# Tuning an antibody against a DNA repair protein

The starting design is an antibody Fv modelled against a eukaryotic protein involved in error-free postreplication DNA repair. It sits across the target's N-terminal helix and the loops beside it. All structures and binding changes here come from a prediction model's assessment of each interface, not from measurement.

Target sequence: MSKIPRNFKLLEELEKGEKGLGAESCSYGLQDLDDITMTHWNGTILGPPNSSHENRIYSLTIECGPEYPEKPPIVRFISKINLPCVDQNTGLVLASKFPTLSSWKRTYSMEILLLELRKEMASGPNRKLPQPPEGETFQFH

Starting design: VH: QVQLVQSGAEVKKPGASVKVSCKAFGYLDLYAYIHWVRQAPGQGLEWVGWIEIGSGNTNYAQKFQGRVTMTRDTSISTAYMELSRLRSDDTAVYYCARIHGRLIAFDIWGQGTMVTVSS VL: DIQMTQSPSSVSASVGDRVTIACRASESVRKYFNWYQQRPGKAPQLLIYAASNLHSGVPSRFSGSGSGTDFTLTINSLQPEDFATYYCQQIKYGIATFGGGTKLEIK

Structure prediction before any mutation:
């Protein structure tokens, strides 16, 4: 099977997100509809039930660089979250602590990425981690 | 505005190789693709393959697998197509063409390079 | 490989005429479909992208329609500069296939 070019993959992901054909617990879309390179995206995750994240909506940025999907996107939480794979100073999702990024495959997608992050929130000890007040964000002052 | 300027005409013998260059004047960013398309005299257009400038990833038409190599040098905004083990039916004008961003079409074409393979 | 069947292979027409060129894909290419014009001795030029959108600088007498498998290029009120060869192209997943071409000749 020939490799699908970056622009085609991102156009298909954009269409899936716009038509609501993806998972209900996660969403994503371009930050700017005029972004001709389709580099900068927003994502959201609905906190899983039976967890300290329950009923919260988490906002993220996703950056798909010129080597996407051969290389993973850069993912950063905007909403504060206490999660081991998230840098508590910057909100950056750390590839070294998140297998989806460290073992990235070109067949993955932004939807898969967001769903796997949601699974991290619901996994064993992460489910019970105390969370910062809802509405707080990672910021650089 | 980006312009694509290709290397000059080539005359080759069967069994040789040819390397055609395609230089972008203006900006050729890491998100662009260079496709190669050939046209035998009096014939239609035939797709050869593409190279993704940012990653260097390539995709070749099955007909050319094993004989074509596409490369690029981002420092001089130039893409290359090398076709080996030439035969007379490789005689054609070879075009480079660009795809950029969300426009999924060849919006800019090089002027073409005539490659003639004769004994 | 997706096959592109373009018809007719040639058309003889006069200035002012309306011409329609058809192209059929062997499977759905959705709107990953383009039209190009090639004047003698020149590189092809983009006319219409995504089945129906005119490329910058293309006169409004050109129009494209269709989606999926069946596509049409229409030229209203032919001008002398429109006598050229026209190619359809699918480019689904970045793998391009061209139609056989339609040579538009002056009558």
């Amino acid at each position: 099977m020939s490799k699908i070019p970056r622009n085609f993959k991102l156009l298909e992901e954009l269409e899936k997100g716009e038509k609501g054909l993806g998972a209900e617990s996660c969403s994503y879309g371009l930050q700017d509809l005029d972004d001709i390179t389709m580099t900068h995206w927003n994502g959201t995750i609905l906190g899983p039930p039976n967890s300290s994240h329950e009923n919260r909506i988490y906002s993220l940025t996703i950056e798909c660089g010129p080597e996407y999907p051969e290389k993973p996107p850069i993912v950063r939480f905007i909403s504060k979250i206490n999660l081991p794979c998230v840098d508590q100073n910057t909100g950056l999702v750390l590839a070294s602590k998140f297998p989806t990024l460290s073992s990235w495959k070109r067949t993955y997608s932004m939807e898969i990425l967001l769903l796997e992050l949601r699974k991290e929130m619901a996994s064993g000890p992460n489910r019970k981690l105390p969370q910062p007040p809802e509405g707080e964000t990672f910021q650089f002052h | 505005q980006v312009q694509l300027v290709q290397s000059g005409a080539e005359v080759k013998k069967p069994g040789a190789s040819v390397k055609v260059s395609c230089k972008a004047f203006g900006y050729l960013d890491l998100y662009a693709y260079i496709h190669w398309v050939r046209q035998a005299p009096g014939q239609g257009l035939e797709w050869v393959g593409w190279i993704e400038i940012g990653s260097g990833n390539t995709n070749y038409a099955q007909k050319f697998q094993g004989r074509v190599t596409m490369t690029r040098d981002t420092s001089i905004s130039t893409a290359y197509m090398e076709l080996s083990r030439l035969r007379s039916d490789d005689t054609a004008v070879y075009y480079c063409a660009r795809i950029h961003g969300r426009l999924i079409a060849f919006d800019i074409w090089g002027q073409g390079t005539m490659v003639t393979v004769s004994s | 490989d997706i096959q592109m069947t373009q018809s007719p292979s040639s058309v003889s027409a006069s200035v002012g005429d309306r011409v329609t060129i058809a192209c059929r894909a062997s499977e759905s290419v959705r709107k990953y479909f383009n039209w190009y014009q090639q004047r003698p001795g020149k590189a092809p030029q983009l006319l219409i992208y995504a089945a129906s959108n005119l490329h910058s600088g293309v006169p409004s007498r050109f129009s494209g329609s269709g989606s999926g498998t069946d596509f049409t290029l229409t030229i209203n009120s032919l001008q002398p500069e429109d006598f050229a060869t026209y190619y359809c192209q699918q480019i689904k997943y970045g793998i391009a296939t061209f139609g056989g071409g339609t040579k538009l000749e002056i009558k």

Numbering is sequential along each chain, and antibody residues are marked heavy or light. Heavy Leu30 and Tyr31 lie against target Pro66, while heavy Tyr33 and Trp50 meet target Pro5. In CDR-H3, heavy Gly101, Arg102 and Ile104 span the helix and the loop around target Ile36. Light Arg30 and Tyr32 cover target Phe8, Glu12 and Glu15 along the helix.

Each mutant is made from, and compared with, the template, meaning the best design so far. A mutation is carried forward only when its mutant becomes the template.

## 1. Light Lys92 to Arg

Light Lys92, in CDR-L3, only grazes target Phe8. What happens when arginine takes its place?

Result: The mutation is predicted to be neutral. Arginine makes the same marginal contact and keeps the positive charge, so the target probably sees little difference.

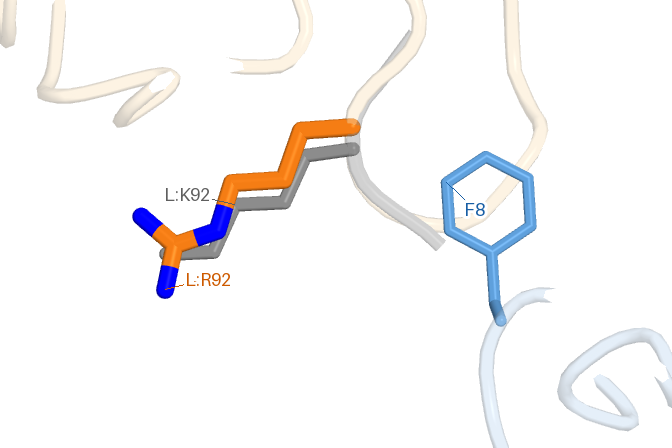
Light Lys92 to Arg beside target Phe8, with the old side chain in gray, the new one in orange and the target in blue. Dashes in these pictures mark polar contacts in a single prediction; the text follows the consensus of the predictions, so the two can differ.

## 2. Heavy Tyr33 to Arg

Heavy Tyr33, in CDR-H1, rests on target Pro5 and Asn7 and hydrogen-bonds to the backbone of Arg6 and Asn7. How does arginine fare here?

Result: The mutant ranks far lower. It cannot be placed reliably on the target, so its contacts are unknown. A flexible, charged chain is probably a poor substitute for a ring that both packs and positions a hydroxyl.

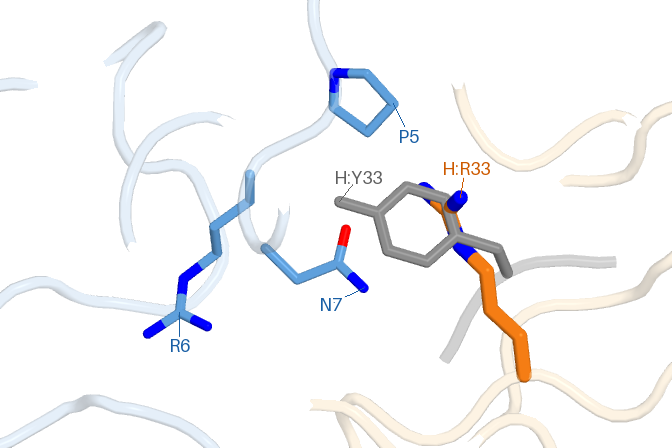
Heavy Tyr33 to Arg, with target Pro5, Arg6 and Asn7.

## 3. Light Lys92 to Tyr

Light Lys92 still sits at the edge of target Phe8. What does an uncharged aromatic residue do there?

Result: This mutant ranks far higher and becomes the template. The tyrosine itself hardly reaches Phe8, but neighbouring light Tyr93 gains packing and a hydrogen bond with target Glu12, and heavy Tyr33 gains a hydrogen bond to target Asn7. The benefit appears indirect, perhaps through a better-seated CDR-L3.

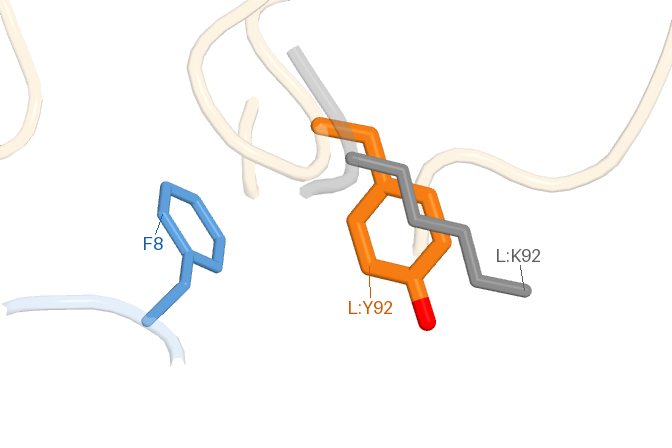
Light Lys92 to Tyr, beside target Phe8.

## 4. Heavy Tyr31 to Glu

Heavy Tyr31, in CDR-H1, nestles against target Arg6, Thr37 and Pro66. What follows from making it a glutamate?

Result: The mutation is predicted to be strongly deleterious, and no dependable binding arrangement emerges. An acid could in principle pair with Arg6, but that apparently cannot replace the ring's broad packing surface.

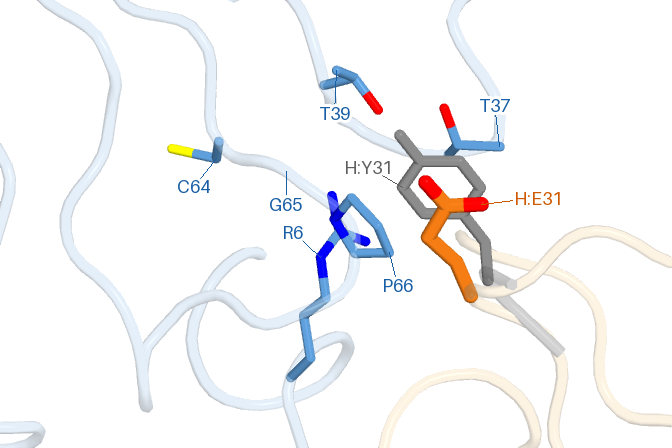
Heavy Tyr31 to Glu, among target residues including Arg6, Thr37 and Pro66.

## 5. Heavy Leu30 to Asp

Heavy Leu30, also in CDR-H1, leans on target Pro66. How does aspartate compare?

Result: The mutant ranks lower. Aspartate still touches Pro66, so no lost contact explains the drop. A carboxylate is likely a poorer partner than leucine for the nonpolar proline ring.

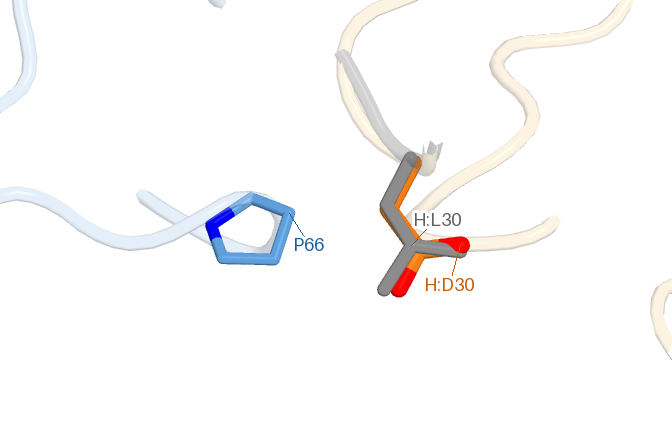
Heavy Leu30 to Asp, next to target Pro66.

## 6. Light Tyr92 to Asp

The template's light Tyr92 makes only glancing contact with target Phe8. What if it becomes a small acid?

Result: The two rank about the same, and the template keeps tyrosine. Aspartate also just brushes Phe8. Light Arg30 shifts its salt bridge from target Glu15 to Glu12, and light Tyr32 picks up target Leu11. Since aspartate matches tyrosine and arginine matches lysine, the earlier gain probably comes from removing a positive charge.

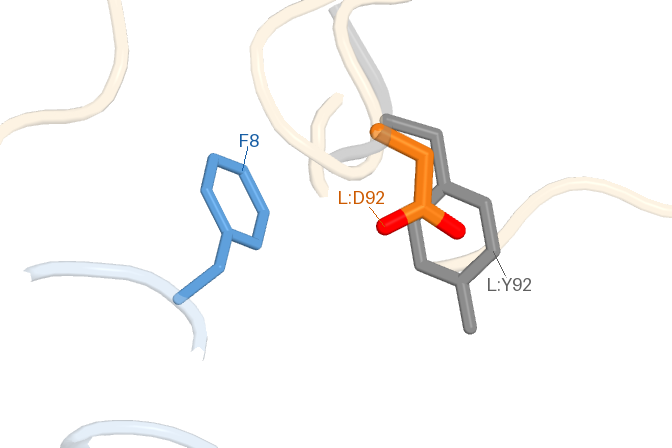
Light Tyr92 to Asp, beside target Phe8.

## 7. Heavy Tyr31 to Lys

The ring of heavy Tyr31 lies among target Arg6, Thr37 and Pro66. How does a long, basic side chain do in its place?

Result: The mutant is predicted to bind much more weakly, and its position on the target is uncertain. Loss of the ring is the likely cause, possibly compounded by repulsion from Arg6.

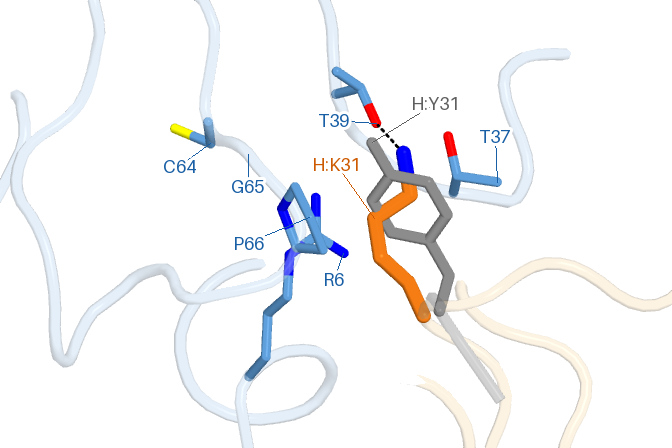
Heavy Tyr31 to Lys, with target Arg6, Thr37, Pro66 and nearby residues.

## 8. Heavy Tyr31 to Gln

Glutamine is polar but uncharged. What happens when it replaces heavy Tyr31 against target Arg6, Thr37 and Pro66?

Result: It ranks far worse. Glutamine retains Thr37 and Pro66 but loses Arg6. Heavy Arg102 gains target Leu11, while heavy Tyr33 and Glu52 lose hydrogen bonds and heavy Asn57 loses packing. With acidic, basic and neutral replacements all ranking poorly, the aromatic ring seems to be what matters.

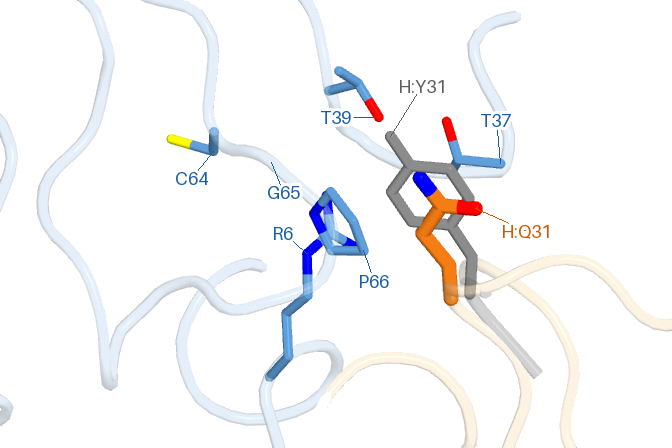
Heavy Tyr31 to Gln, near target Arg6, Thr37 and Pro66.

## 9. Heavy Arg102 to Ile

Heavy Arg102, in CDR-H3, lies against target Ile36 and Met38. It hydrogen-bonds to the backbone of target Leu33, and its own backbone pairs with that of Ile36. What does isoleucine change?

Result: The ranking is essentially unchanged, and arginine stays. Isoleucine gives up the Leu33 bond but preserves the packing and backbone pairing, which suggests that the positive charge is dispensable.

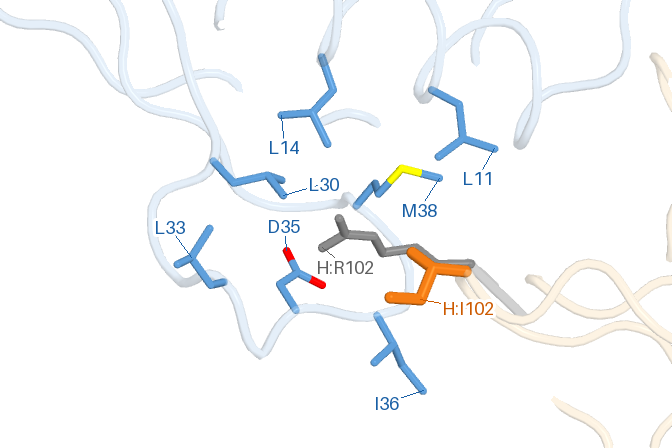
Heavy Arg102 to Ile, with target residues including Leu33, Ile36 and Met38.

## 10. Light Tyr93 to His

Light Tyr93, in CDR-L3, covers target Ile4, Phe8 and Glu12 and hydrogen-bonds to Glu12. How does a smaller aromatic ring fare?

Result: Binding is predicted to be much weaker. Histidine keeps Ile4 and the hydrogen bond but no longer packs against Phe8 or Glu12, and heavy Asn57 loses its packing with target Glu70. Tyrosine's larger, less polar ring probably supplies coverage that the hydrogen bond alone cannot replace.

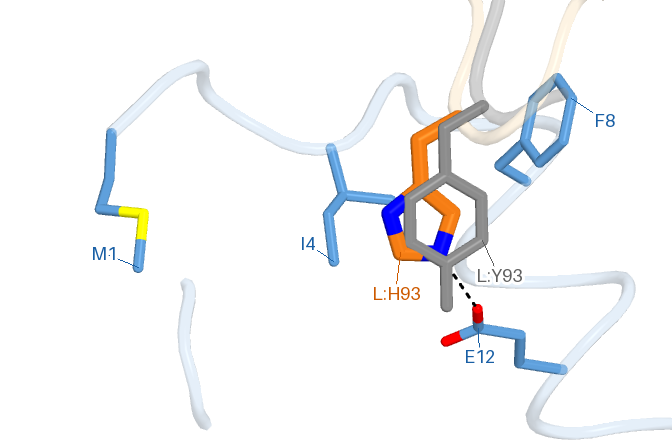
Light Tyr93 to His, with target Ile4, Phe8 and Glu12.

## 11. Heavy Asn57 to Glu

Heavy Asn57, in CDR-H2, touches target Glu70 and hydrogen-bonds to it. What is the effect of glutamate here?

Result: The mutant ranks far lower. Glutamate forms salt bridges with target Lys3 and Arg106 but sits close to the like-charged Glu70. Heavy Tyr33 and Glu52 lose hydrogen bonds, although heavy Arg102 gains target Leu11. Repulsion and the disturbed bonding plausibly outweigh the new salt bridges.

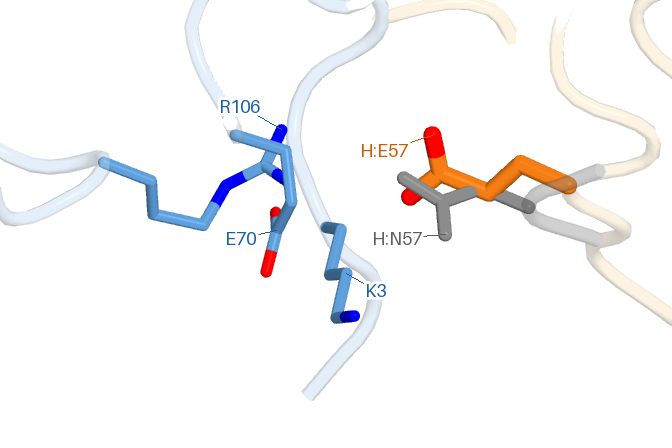
Heavy Asn57 to Glu, among target Lys3, Glu70 and Arg106.

## 12. Heavy Gly101 to Val

In the template, heavy Gly101 of CDR-H3 skims target Asn7 and Ile36. What happens when it acquires a branched side chain?

Result: Valine is predicted to be highly deleterious, leaving no trustworthy model of the complex. There may be no room for it between helix and loop, or CDR-H3 may need a backbone shape that glycine adopts more easily.

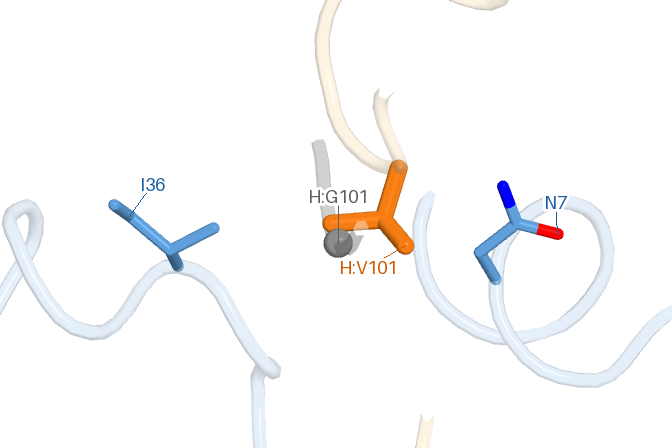
Heavy Gly101 to Val, with target Asn7 and Ile36.

## 13. Heavy Glu52 to Leu

Heavy Glu52, in CDR-H2, hydrogen-bonds to the backbone of target Arg6. How does a hydrophobic residue of similar size compare?

Result: Leucine ranks far worse. Its side chain cannot make that bond and scarcely reaches target Pro66. Heavy Tyr33 also loses a hydrogen bond to target Asn7, and heavy Asn57 lets go of target Glu70. The glutamate seems to support a wider polar network.

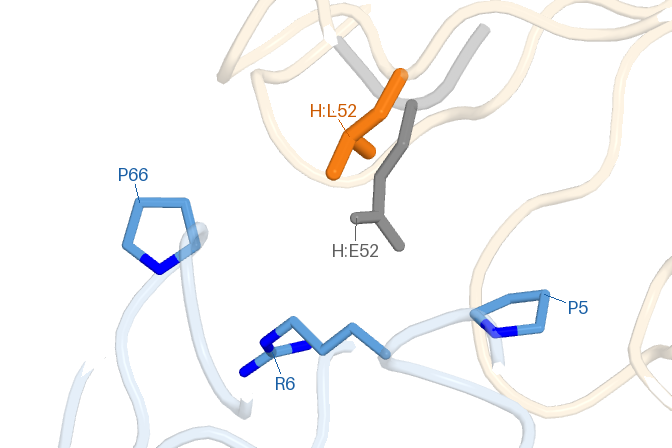
Heavy Glu52 to Leu, near target Pro5, Arg6 and Pro66.

## 14. Heavy Arg102 to Gln

Heavy Arg102 holds the target loop at Leu33, Ile36 and Met38. What does glutamine do in this spot?

Result: The mutant is predicted to bind far more weakly. Glutamine keeps the Ile36 and Met38 contacts, adds target Leu11 and trades the Leu33 backbone bond for one to target Asp35. Heavy Tyr33 loses a hydrogen bond to target Asn7. These contacts do not readily explain so large a drop. Perhaps the site prefers the nonpolar surface of isoleucine, or of arginine's long stem, to an amide.

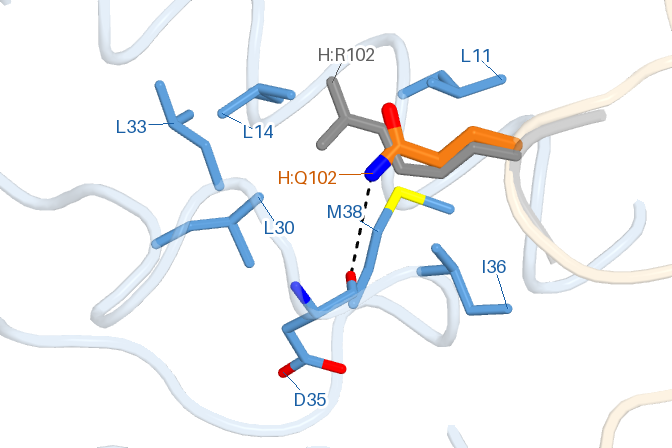
Heavy Arg102 to Gln, with target Leu11, Leu33, Asp35, Ile36 and Met38.

## 15. Heavy Ser55 to Arg

Heavy Ser55, in CDR-H2, is just within reach of target Pro66 and Glu67. What comes of placing arginine by this acidic loop?

Result: The design ranks much lower. Arginine lies against target Glu67 and Glu70, forming a salt bridge with the latter, and heavy Gly101 gains a backbone bond to target Asn7. However, heavy Tyr33, Glu52 and Asn57 all lose hydrogen bonds. The bulky newcomer probably competes for Glu70 and unsettles that network.

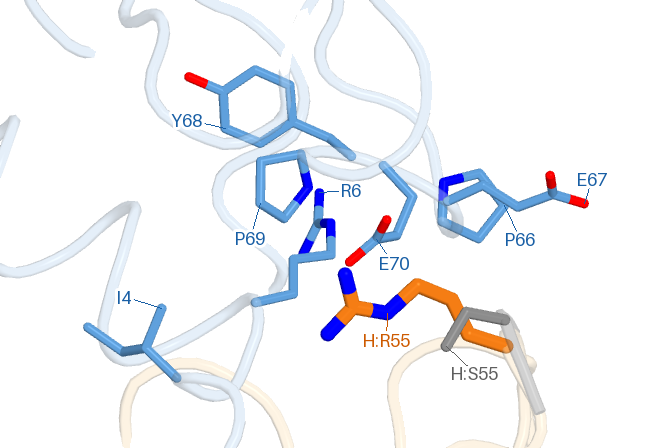
Heavy Ser55 to Arg, alongside target Pro66, Glu67 and Glu70.

## 16. Heavy His100 to Tyr

Heavy His100, in CDR-H3, has only faint contact with target Ile36 and Thr37. How does tyrosine fare there?

Result: The mutant ranks higher and becomes the template. Tyrosine settles against both residues, and the backbone of heavy Gly101 gains a hydrogen bond to target Asn7. The longer side chain likely closes a gap and steadies the loop.

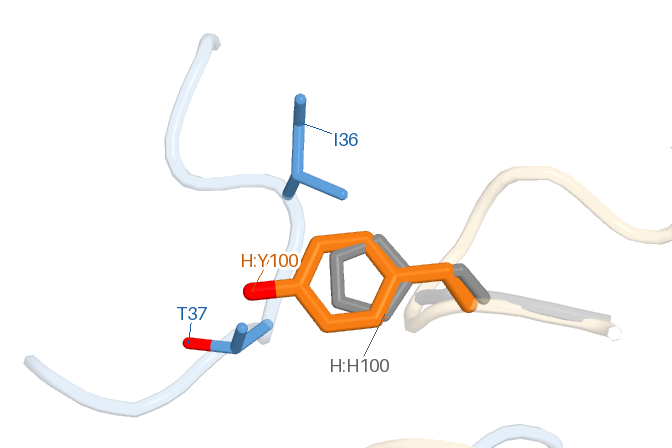
Heavy His100 to Tyr, with target Ile36 and Thr37.

## 17. Heavy Tyr100 to Asp

Heavy Tyr100 now rests on target Ile36 and Thr37. What happens with aspartate instead?

Result: The mutation is predicted to be strongly deleterious, so tyrosine stays. Aspartate makes only slight contact with Ile36. It is probably too short and too polar for this patch.

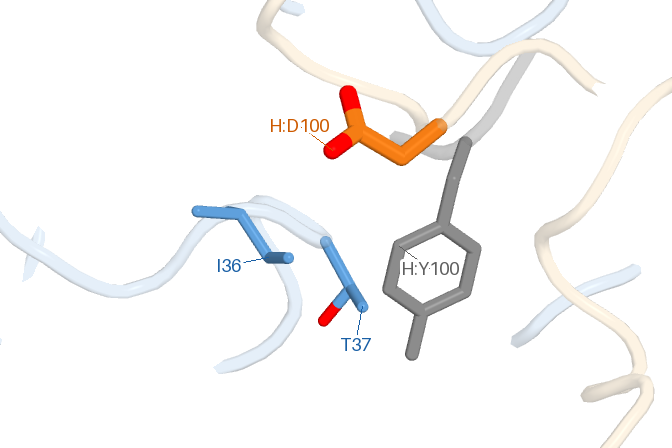
Heavy Tyr100 to Asp, with target Ile36 and Thr37.

## The final design

The best design carries light Lys92 to Tyr and heavy His100 to Tyr. It ranks far higher than the start, and its interface is predicted with confidence.

Final sequence: VH: QVQLVQSGAEVKKPGASVKVSCKAFGYLDLYAYIHWVRQAPGQGLEWVGWIEIGSGNTNYAQKFQGRVTMTRDTSISTAYMELSRLRSDDTAVYYCARIYGRLIAFDIWGQGTMVTVSS VL: DIQMTQSPSSVSASVGDRVTIACRASESVRKYFNWYQQRPGKAPQLLIYAASNLHSGVPSRFSGSGSGTDFTLTINSLQPEDFATYYCQQIYYGIATFGGGTKLEIK

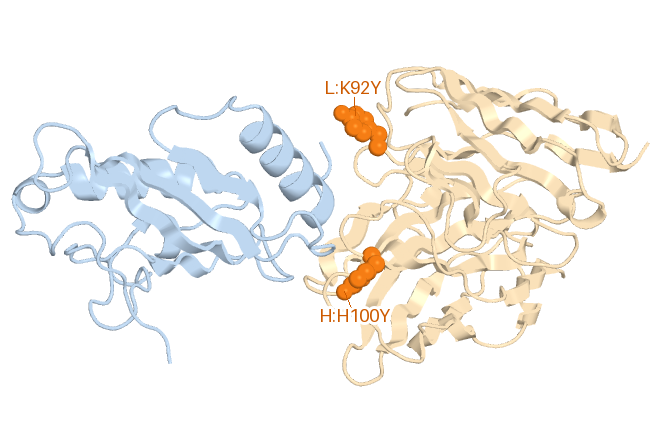
The whole final complex, with the target in pale blue, the antibody in pale orange and the side chains that differ from the start as orange spheres.

## What does this target want from a binder?

The predictions favor tyrosines spread across the site: heavy Tyr31 against target Arg6, Thr37 and Pro66, heavy Tyr33 on Pro5 and Asn7, heavy Tyr100 on Ile36 and Thr37, and light Tyr93 over Ile4, Phe8 and Glu12. Every alternative tried at these positions ranks lower.

Around the rings, they favor the hydrogen bonds from heavy Glu52 to the target's Arg6 backbone and from heavy Asn57 to target Glu70. They also prefer glycine at heavy 101, a small residue at heavy 55 and a nonpolar one at heavy 30. Heavy 102 accepts arginine or isoleucine but not glutamine, and light 92 does better with tyrosine or aspartate than with a positive charge.

The changes to avoid, on these predictions, are putting acids against nonpolar patches, enlarging the small residues, and gaining salt bridges at the expense of existing hydrogen bonds.